The target is the bacterial RQC P-site tRNA stabilizing factor.

Target sequence (residues cited without a prefix): MRLDLFLKWSRVILRRTLAKETCDAGRVTVNGQEARAGREVRVGDTISIRFPRRKLTLRVRSIPSHAPSKEGAHEMIELLGSGAVE

Starting antibody Fv (heavy chain H: and light chain L:, each numbered sequentially): VH: QVQLQQSGPRLVRPSQTLSLTCAISGDSVSNSNYAWSWIRQSPSRGLEWLGRTLLNEDWDNDYAVSVKSRITVNPDTSRNQFTLQLNSVTPEDTALYYCAREPFPSGPSGFGYFDYWGQGTLVTVSS VL: QSALTQPASVSGSPGQSITISCTGTSSDVRYYAAVNWYQQHPDKAPKVLLYEDSYRASGVSSRFSGSKSGNTASLTISGLQAEDQADYHCSSTNGNFLPVFGGGTKLTVL

Modelled complex:
Amino acid sequence: MRLDLFLKWSRVILRRTLAKETCDAGRVTVNGQEARAGREVRVGDTISIRFPRRKLTLRVRSIPSHAPSKEGAHEMIELLGSGAVE
Amino acid sequence: QVQLQQSGPRLVRPSQTLSLTCAISGDSVSNSNYAWSWIRQSPSRGLEWLGRTLLNEDWDNDYAVSVKSRITVNPDTSRNQFTLQLNSVTPEDTALYYCAREPFPSGPSGFGYFDYWGQGTLVTVSS
Amino acid sequence: QSALTQPASVSGSPGQSITISCTGTSSDVRYYAAVNWYQQHPDKAPKVLLYEDSYRASGVSSRFSGSKSGNTASLTISGLQAEDQADYHCSSTNGNFLPVFGGGTKLTVL
């Protein structure tokens, strides 16, 4: 699944255009490597996102074949950490 | 500059539907940078978020689990307002109801704060 | 609703510093989530003071500061003034990214 779509479907970033911009601005890593919007993500990957005031780190738990319900979106991720950007 | 003005009845009979309106000035209900929320306050439960509507390609609604079977939040773009409907009310729904604007989160954990609030409407559910 | 725990009341004298805590008590309200703070005077709507743990809303005095350690966020009011007497609320998000509030804290300025 594309990284930008994963971020949208998991509701980590609610708009795909914003997810794409965030990735292409170099603010997202997959397994420690900077990743663009088209990067393929897989179960077990660790994703780190730098928001303007906060960094979020998560693990991919599942990748559904269809857009999930809001409850199903929760099942896509395991939150590992969050904190202020230094 | 942004103002949220509430209206609606203050007395509702048990089993009826509670309906409130929040009129927006200085912004648009269709401004996709914000979500539009209803929150209530009572002495026994404090502040309780009820639900929201947000334009995200299409209108997207989220509701608190405690009320999700009874609640509807609707935008009205022609009147620049949004409404709360809470069905099948009981005396437990007696509360001070607020509408509020919620900045669109740039991420999932950072937002859920409410920068502008309506004046509040005390709704009593009583026979 | 008890997902965020605040003390019911706190008191202080003018000029002192006081701290109000907000603690996540449920695995569904992760201590990693951003915490926001509101001030509410009697008969008025809440007003946002701090968002994302420590950023002050526009027009909020630097006497108000926020911090977070583990699952506990803190609002500190320095140089306490009579007009600070109010209710203080915290909010955060649950595991479905939906808002939740603490039970509120009444601050009395003696």
């Amino acid at each position: 699944m594309r990284l930008d779509l994963f971020l949208k479907w998991s509701r980590v970033i609610l708009r795909r255009t914003l997810a794409k911009e965030t990735c292409d601005a170099g603010r997202v890593t997959v397994n420690g490597q900077e990743a663009r919007a088209g990067r393929e993500v897989r179960v077990g990957d660790t994703i780190s996102i730098r928001f303007p005031r906060r960094k979020l780190t998560l693990r991919v738990r599942s990748i559904p074949s269809h857009a999930p319900s809001k409850e199903g979106a929760h099942e896509m991720i395991e939150l590992l950490g969050s904190g202020a950007v230094e | 500059q942004v103002q949220l003005q509430q209206s609606g009845p203050r007395l509702v009979r048990p089993s009826q539907t509670l309906s409130l309106t929040c009129a927006i000035s200085g912004d648009s209900v269709s401004n996709s940078n914000y979500a539009w929320s209803w929150i209530r306050q009572s002495p026994s439960r404090g502040l309780e978020w009820l639900g929201r509507t947000l334009l995200n390609e299409d209108w997207d609604n989220d509701y608190a689990v405690s009320v999700k079977s009874r609640i509807t939040v609707n935008p009205d773009t022609s009147r620049n307002q949004f409404t709360l409907q809470l069905n099948s009310v009981t005396p437990e729904d007696t509360a001070l109801y607020y509408c509020a604007r919620e900045p669109f989160p740039s991420g999932p954990s950072g937002f859920g704060y409410f920068d502008y609030w309506g004046q509040g409407t005390l709704v009593t559910v009583s026979s | 609703q008890s997902a965020l725990t605040q003390p019911a009341s706190v008191s202080g004298s003018p000029g002192q510093s006081i701290t109000i805590s907000c603690t996540g008590t449920s695995s569904d309200v992760r201590y990693y989530a951003a915490v926001n703070w509101y001030q509410q005077h009697p008969d008025k709507a809440p007003k946002v003071l701090l968002y994302e743990d420590s950023y002050r809303a526009s027009g909020v005095s630097s006497r108000f500061s926020g911090s977070k350690s583990g699952n506990t966020a803190s609002l500190t009011i320095s140089g306490l003034q009579a007009e600070d007497q109010a209710d203080y609320h915290c909010s955060s998000t649950n595991g479905n990214f939906l808002p939740v509030f603490g039970g509120g804290t009444k601050l009395t300025v003696l």

All structures and binding outcomes described here are computed predictions, not measurements.

Step 1 introduces L:Asn96Arg in CDR-L3. The variant is predicted to bind more strongly than the starting design and becomes the running best. The asparagine only grazes His74, whereas the longer, positively charged arginine lies against that ring and forms a salt bridge with Glu71, which plausibly explains the gain. Elsewhere, H:Ser109 gains a hydrogen bond to the Arg11 backbone and contact with Leu14, and L:Phe97 reaches Leu79.

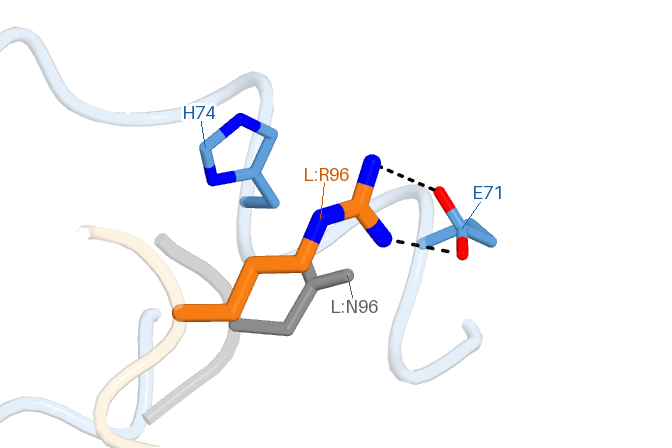
L:Asn96Arg beside Glu71 and His74, with the old side chain gray, the new one orange and target residues blue. Here and below, any dashes link polar atoms that lie close in one sampled model; the text goes by what most predictions agree on, which may be fewer bonds.

Step 2 is H:Glu57Asp + H:Pro108Ser + H:Tyr113Trp. In this model, the combination appears to leave the binder worse at binding the target, and it is dropped. Shortening the CDR-H2 acid trades a marginal contact with Lys8 for one with Arg15. In CDR-H3, H:Ser108 meets Phe51 as the proline did, and neither aromatic residue at H:113 engages the target consistently. H:Ser109 loses its hold on Arg11 and Leu14, a possible source of the decline.

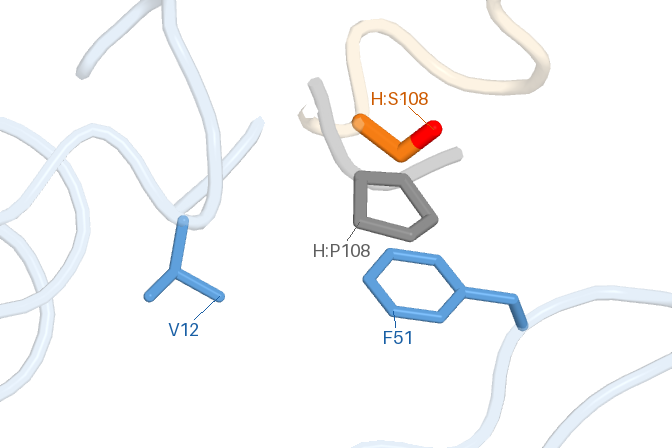
H:Pro108Ser with Val12 and Phe51.

With H:Asn56Phe, in step 3, the binder likely ranks far below the running best in predicted binding and is not adopted. This CDR-H2 asparagine rests against Leu14 and hydrogen bonds to its backbone. The variant cannot be placed reliably on the target, so its contacts are unknown, but the phenyl ring may be too bulky for the site.

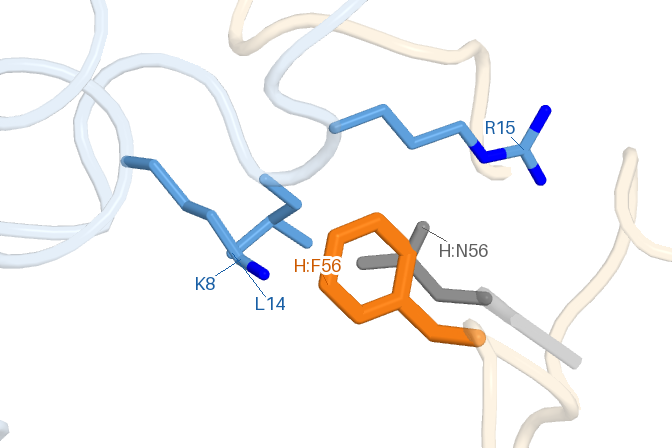
H:Asn56Phe with Lys8, Leu14 and Arg15.

The step 4 variant, H:Phe104Arg + L:Tyr31Gln + L:Phe97Met, is predicted to bind much less strongly and is discarded. In the running best, H:Phe104 of CDR-H3 covers Leu14, L:Tyr31 of CDR-L1 lies along Leu79 to Gly81 with a backbone hydrogen bond to Ser82, and L:Phe97 of CDR-L3 sits among Val12, Leu56, Ile77 and Leu79. No dependable complex emerges for the variant. Lost aromatic packing is a plausible cause, though no single substitution can be blamed.

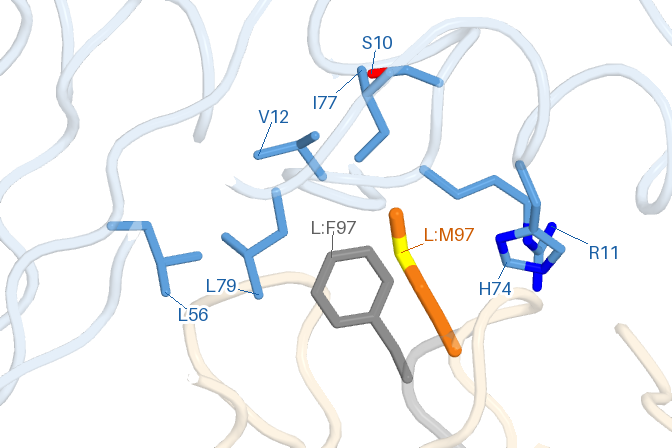
L:Phe97Met with target residues including Val12, Leu56, Ile77 and Leu79.

Step 5 combines H:Glu57Gly + H:Phe104Arg + L:Tyr51Asn. As modelled, the set leaves the binder far worse at binding the target and is not kept. It removes the ring on Leu14, an acid at the edge of Lys8 and a framework tyrosine that brushes Arg53. The variant's placement is uncertain, but losing an acid while adding an arginine may suit this basic surface poorly.

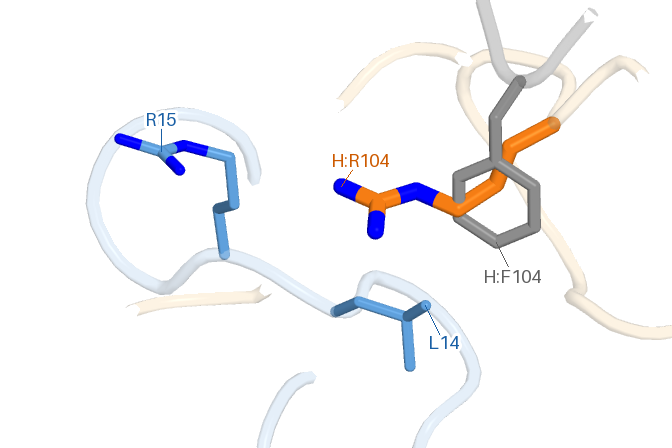
H:Phe104Arg with Leu14 and Arg15.

With H:Ser32Arg + H:Ser109Ile + L:Arg96Ser, in step 6, the modelled binder likely ranks below the running best and is set aside. In CDR-H1, H:Arg32 keeps the backbone hydrogen bond to Arg15 but presses a like charge against it. H:Ile109 touches Leu56 in place of the serine's hydrogen bonds to Arg11 and Val12 and its contact with Leu14. L:Ser96 gives up the Glu71 salt bridge and scarcely reaches His74. Any of these changes could contribute.

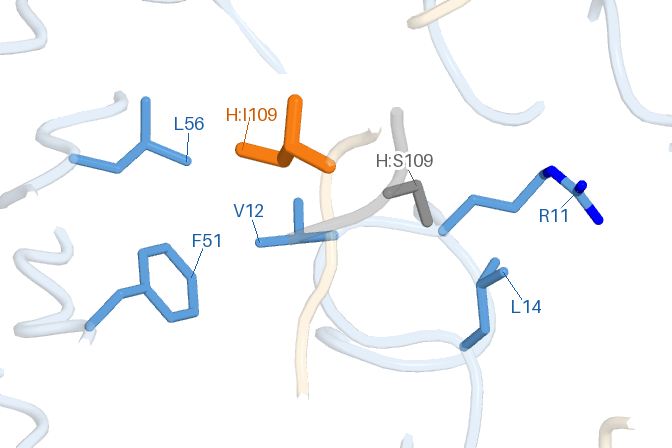
H:Ser109Ile with Arg11, Val12, Leu14, Phe51 and Leu56.

Step 7 introduces H:Asn56Ala + H:Glu57Asp + H:Pro108Ser. The variant is expected to bind more strongly, and all three substitutions are carried forward. H:Ala56 forfeits the hydrogen bond to Leu14 but stays against that residue, now joined by H:Leu54. Whereas the glutamate hardly reached Lys8, H:Asp57 forms a salt bridge with it, rests on Arg15 and hydrogen bonds to the Arg16 backbone. H:Ser108 retains the Phe51 contact. Because the latter two substitutions also occur in step 2, the small alanine may be what lets the acid settle into place.

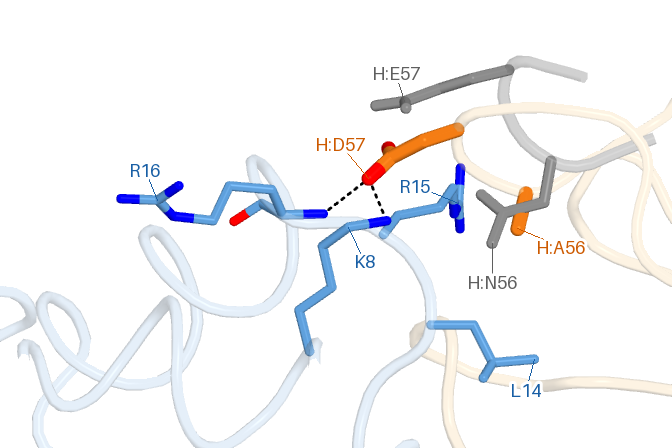
H:Asn56Ala + H:Glu57Asp with Lys8, Leu14, Arg15 and Arg16.

Step 8 is H:Ser106Gly, in CDR-H3. In this model, it appears to leave the binder no better or worse at binding the target, so the serine stays. The serine only skims Ile13, Leu18 and Pro52, and glycine skims Leu18, suggesting that this side chain contributes little.

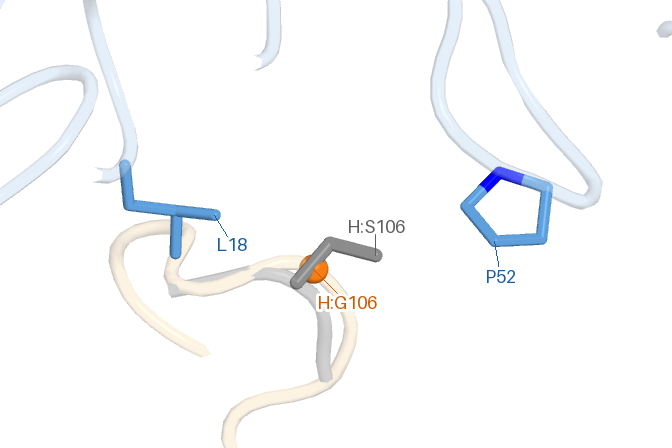
H:Ser106Gly with Leu18 and Pro52.

With H:Ser106Tyr + H:Ser108Pro + L:Arg96Asn, in step 9, the binder likely ranks below the running best in predicted binding and is dropped. The tyrosine spreads over Leu18, Phe51 and Pro52, and the proline contacts Val12 rather than Phe51. L:Asn96 still meets His74 but has no charge to pair with Glu71. Given step 1, that loss may outweigh the added packing.

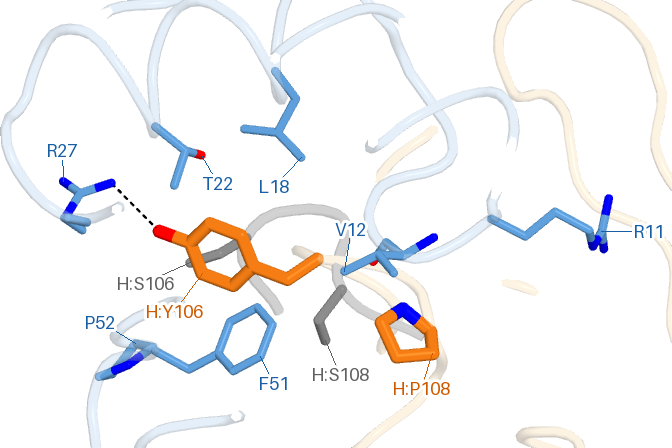
H:Ser106Tyr + H:Ser108Pro with target residues including Val12, Leu18, Phe51 and Pro52.

Step 10 is the reversion H:Ala56Asn. This variant is predicted to bind much less strongly, so alanine remains. Asparagine recovers its hydrogen bond to the Leu14 backbone, but H:Asp57 loses its Lys8 salt bridge and Arg15 contact, and H:Leu54 leaves Leu14. This isolates the value of alanine in the present background, and suggests that one residue's hydrogen bond can cost its neighbours more than it gains.

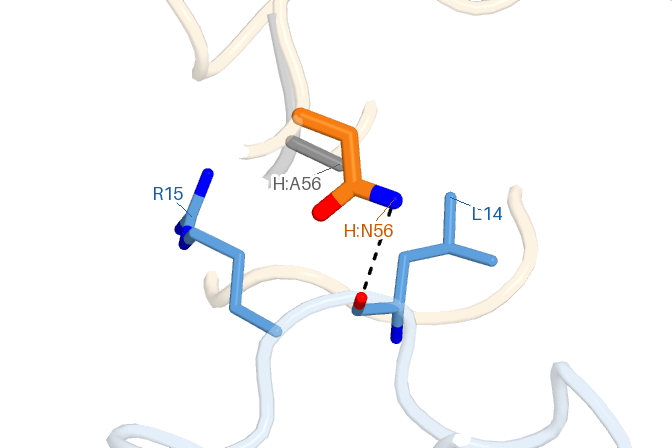
H:Ala56Asn with Leu14 and Arg15.

Step 11 combines H:Ser106Asp + L:Tyr32Leu + L:Arg96Ser. As modelled, the set leaves the binder worse at binding the target and is not adopted. The aspartate moves onto Pro52, while the CDR-L1 leucine, like the tyrosine before it, makes only glancing contact with Ser82. The clearest loss is again at L:96, where serine neither bridges to Glu71 nor covers His74, although its effect is not isolated.

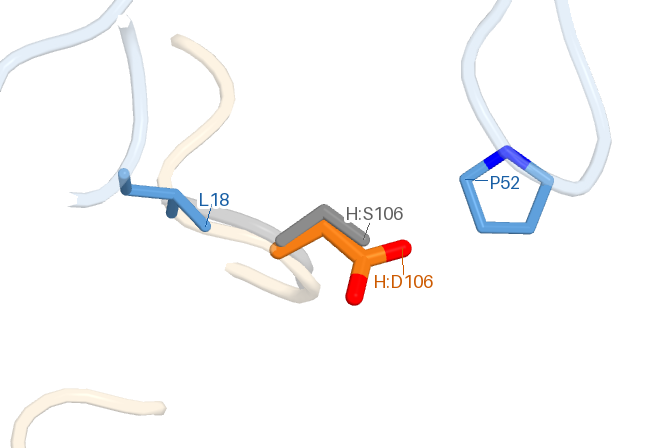
H:Ser106Asp with Leu18 and Pro52.

With H:Leu54Val + L:Gly95Leu + L:Arg96Glu, in step 12, the modelled binder likely ranks below the running best, which stands. The shorter CDR-H2 valine largely withdraws from Leu14, while L:Leu95 in CDR-L3 firms up a faint contact with Leu79. L:Glu96 still lies on His74 but now carries the same charge as Glu71, so the salt bridge disappears. The extra packing apparently does not make up for these losses.

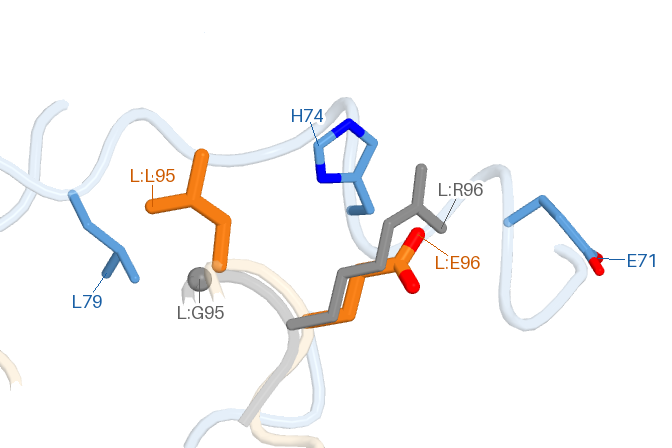
L:Gly95Leu + L:Arg96Glu with Glu71, His74 and Leu79.

The step 13 variant, H:Asp60Phe + H:Asn61Glu + H:Phe111Met, is expected to bind much less strongly and is discarded. In CDR-H2 of the running best, H:Asp60 pairs with Arg11 and Lys70, and H:Asn61 makes a backbone hydrogen bond to Lys70. H:Phe111 of CDR-H3 leans on Arg54. The variant has no well-defined binding mode, leaving it unclear which change matters most.

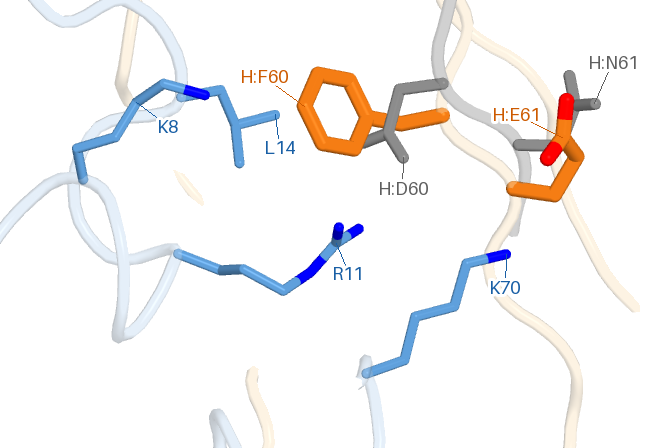
H:Asp60Phe + H:Asn61Glu with Lys8, Arg11, Leu14 and Lys70.

Step 14 is H:Asp60Trp alone. In this model, it appears to leave the binder far worse at binding the target, and aspartate is retained. A bulky, neutral indole cannot replace the salt bridges to Arg11 and Lys70, and no reliable complex is obtained. Removing this acid could therefore be enough to explain step 13 as well.

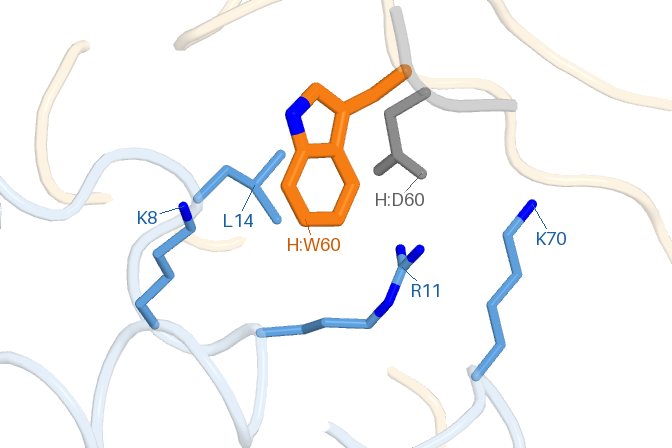
H:Asp60Trp with Lys8, Arg11, Leu14 and Lys70.

With H:Gly107Val + H:Phe111Glu + L:Ala34Trp, in step 15, the binder likely ranks below the running best in predicted binding and is set aside. H:Val107 contacts Phe51 but lacks the glycine's main-chain hydrogen bond with Leu14. H:Glu111 exchanges packing on Arg54 for a salt bridge, and L:Trp34 in CDR-L1 expands a slight Arg54 contact into packing across Arg53, Arg54 and Ala84. Meanwhile, framework H:Asp62 loses its salt bridge to Lys70. The new contacts may be worth less than those they displace.

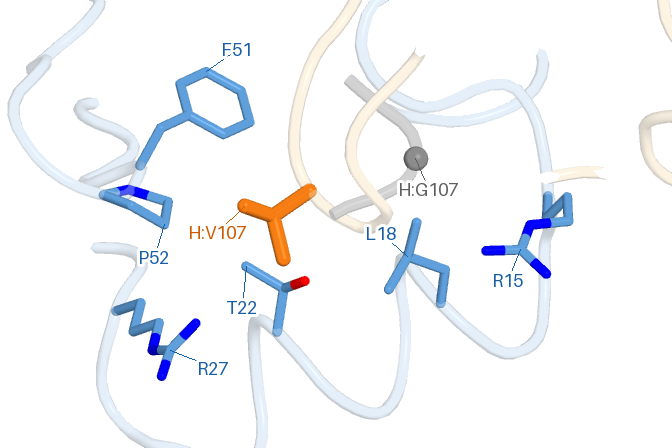
H:Gly107Val with target residues including Arg15, Leu18, Phe51 and Pro52.

Step 16 introduces H:Asp57Met. The variant is predicted to bind much less strongly and is not kept. The aspartate engages Lys8, Arg15 and the Arg16 backbone, whereas the methionine variant cannot be positioned with any certainty. A neutral, nonpolar side chain is presumably a poor substitute for a carboxylate among these basic residues.

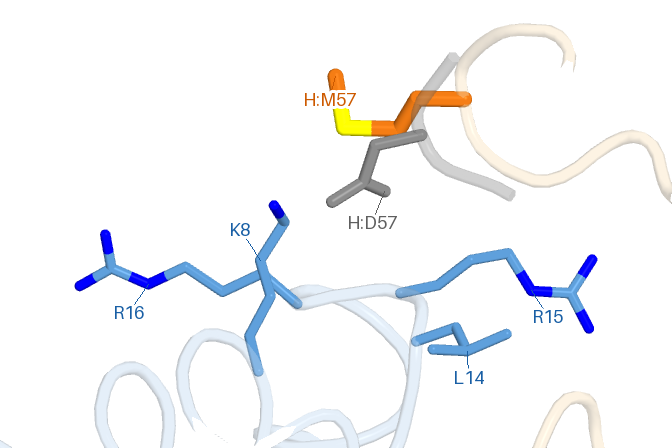
H:Asp57Met with Lys8, Leu14, Arg15 and Arg16.

Step 17 is H:Ser109Pro, in CDR-H3. As modelled, it leaves the binder better at binding the target and is carried forward. The serine by now only grazes Arg11 and Val12, whereas the proline ring fits against nonpolar Val12 and Phe51 and may also stiffen the loop. H:Pro105 gains contact with Pro52, L:Tyr32 with Ser82 and L:Tyr51 with Arg53, although H:Leu54 and H:Phe104 ease off Leu14.

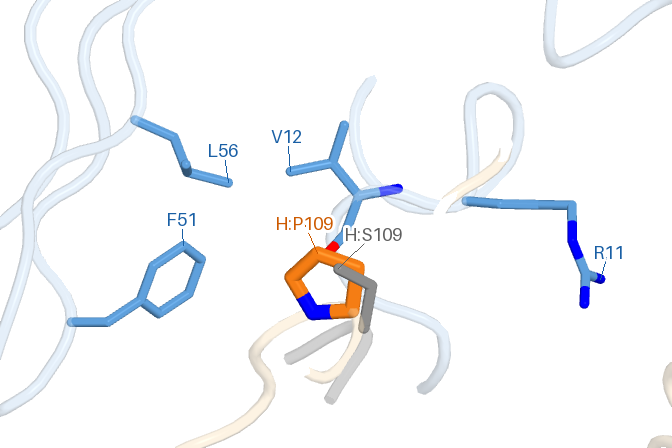
H:Ser109Pro with Arg11, Val12, Phe51 and Leu56.

With H:Asp57Glu + H:Phe104Leu + H:Ser106Gly, in step 18, the modelled binder likely ranks above the running best and replaces it. H:Glu57 preserves the Lys8 salt bridge and the Arg16 hydrogen bond, while lying against Lys8 instead of Arg15. H:Leu104 is as peripheral to Leu14 as the phenylalanine had become, and H:Gly106 loosens the Pro52 contact. H:Gly107 and H:Ser108 gain hydrogen bonds to the backbones of Leu14 and Val12, respectively, and H:Leu54 returns to Leu14, while H:Pro109 leaves Val12 and Phe51. A reseated CDR-H3 may explain the gain, which cannot be assigned to one substitution.

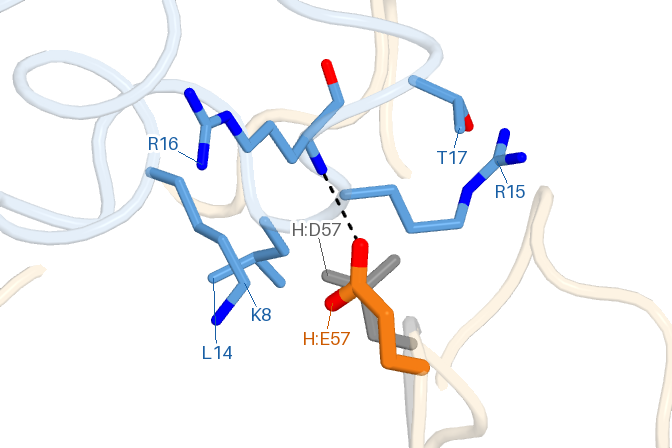
H:Asp57Glu with Lys8, Leu14, Arg15, Arg16 and Thr17.

The overall best design is that of step 18, which is predicted to bind far better than the starting Fv. It carries H:Asn56Ala + H:Phe104Leu + H:Ser106Gly + H:Pro108Ser + H:Ser109Pro + L:Asn96Arg, with H:57 back at its original glutamate.

Final sequence: VH: QVQLQQSGPRLVRPSQTLSLTCAISGDSVSNSNYAWSWIRQSPSRGLEWLGRTLLAEDWDNDYAVSVKSRITVNPDTSRNQFTLQLNSVTPEDTALYYCAREPLPGGSPGFGYFDYWGQGTLVTVSS VL: QSALTQPASVSGSPGQSITISCTGTSSDVRYYAAVNWYQQHPDKAPKVLLYEDSYRASGVSSRFSGSKSGNTASLTISGLQAEDQADYHCSSTNGRFLPVFGGGTKLTVL

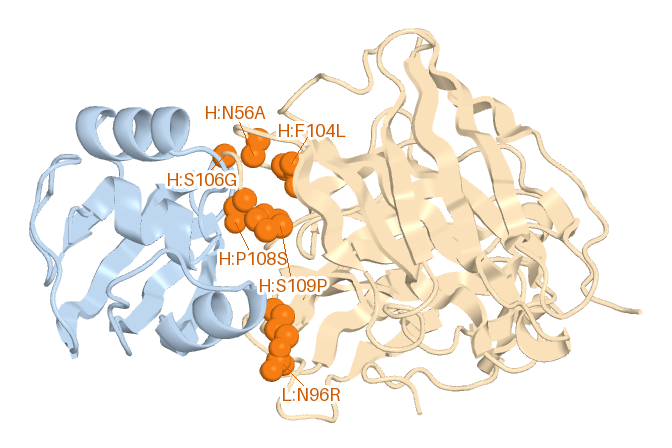
The whole final complex, with the target pale blue, the binder pale orange and side chains that differ from the start as orange spheres.

Against this target, the predictions favor complementary charges: aspartate or glutamate at H:57 for Lys8, aspartates at H:60 and H:62 for Arg11 and Lys70, and arginine at L:96 for Glu71 and His74. Around Val12, Leu14 and Phe51 they favor a close fit, with a small alanine at H:56, leucine at H:54 and compact glycine, serine and proline residues from H:106 to H:109. Aromatic rings complete the modelled interface, with L:Phe97 on Val12, Ile77 and Leu79, and H:Phe111 on Phe51 and Arg54, although neither is changed in isolation. The predictions disfavor replacing the acids at H:57 or H:60 with hydrophobic residues, placing phenylalanine at H:56, or restoring asparagine there beside H:Asp57. They also disfavor combinations that put arginine at H:32 or H:104, near the target's basic residues, or that add bulky packing at the expense of an established salt bridge.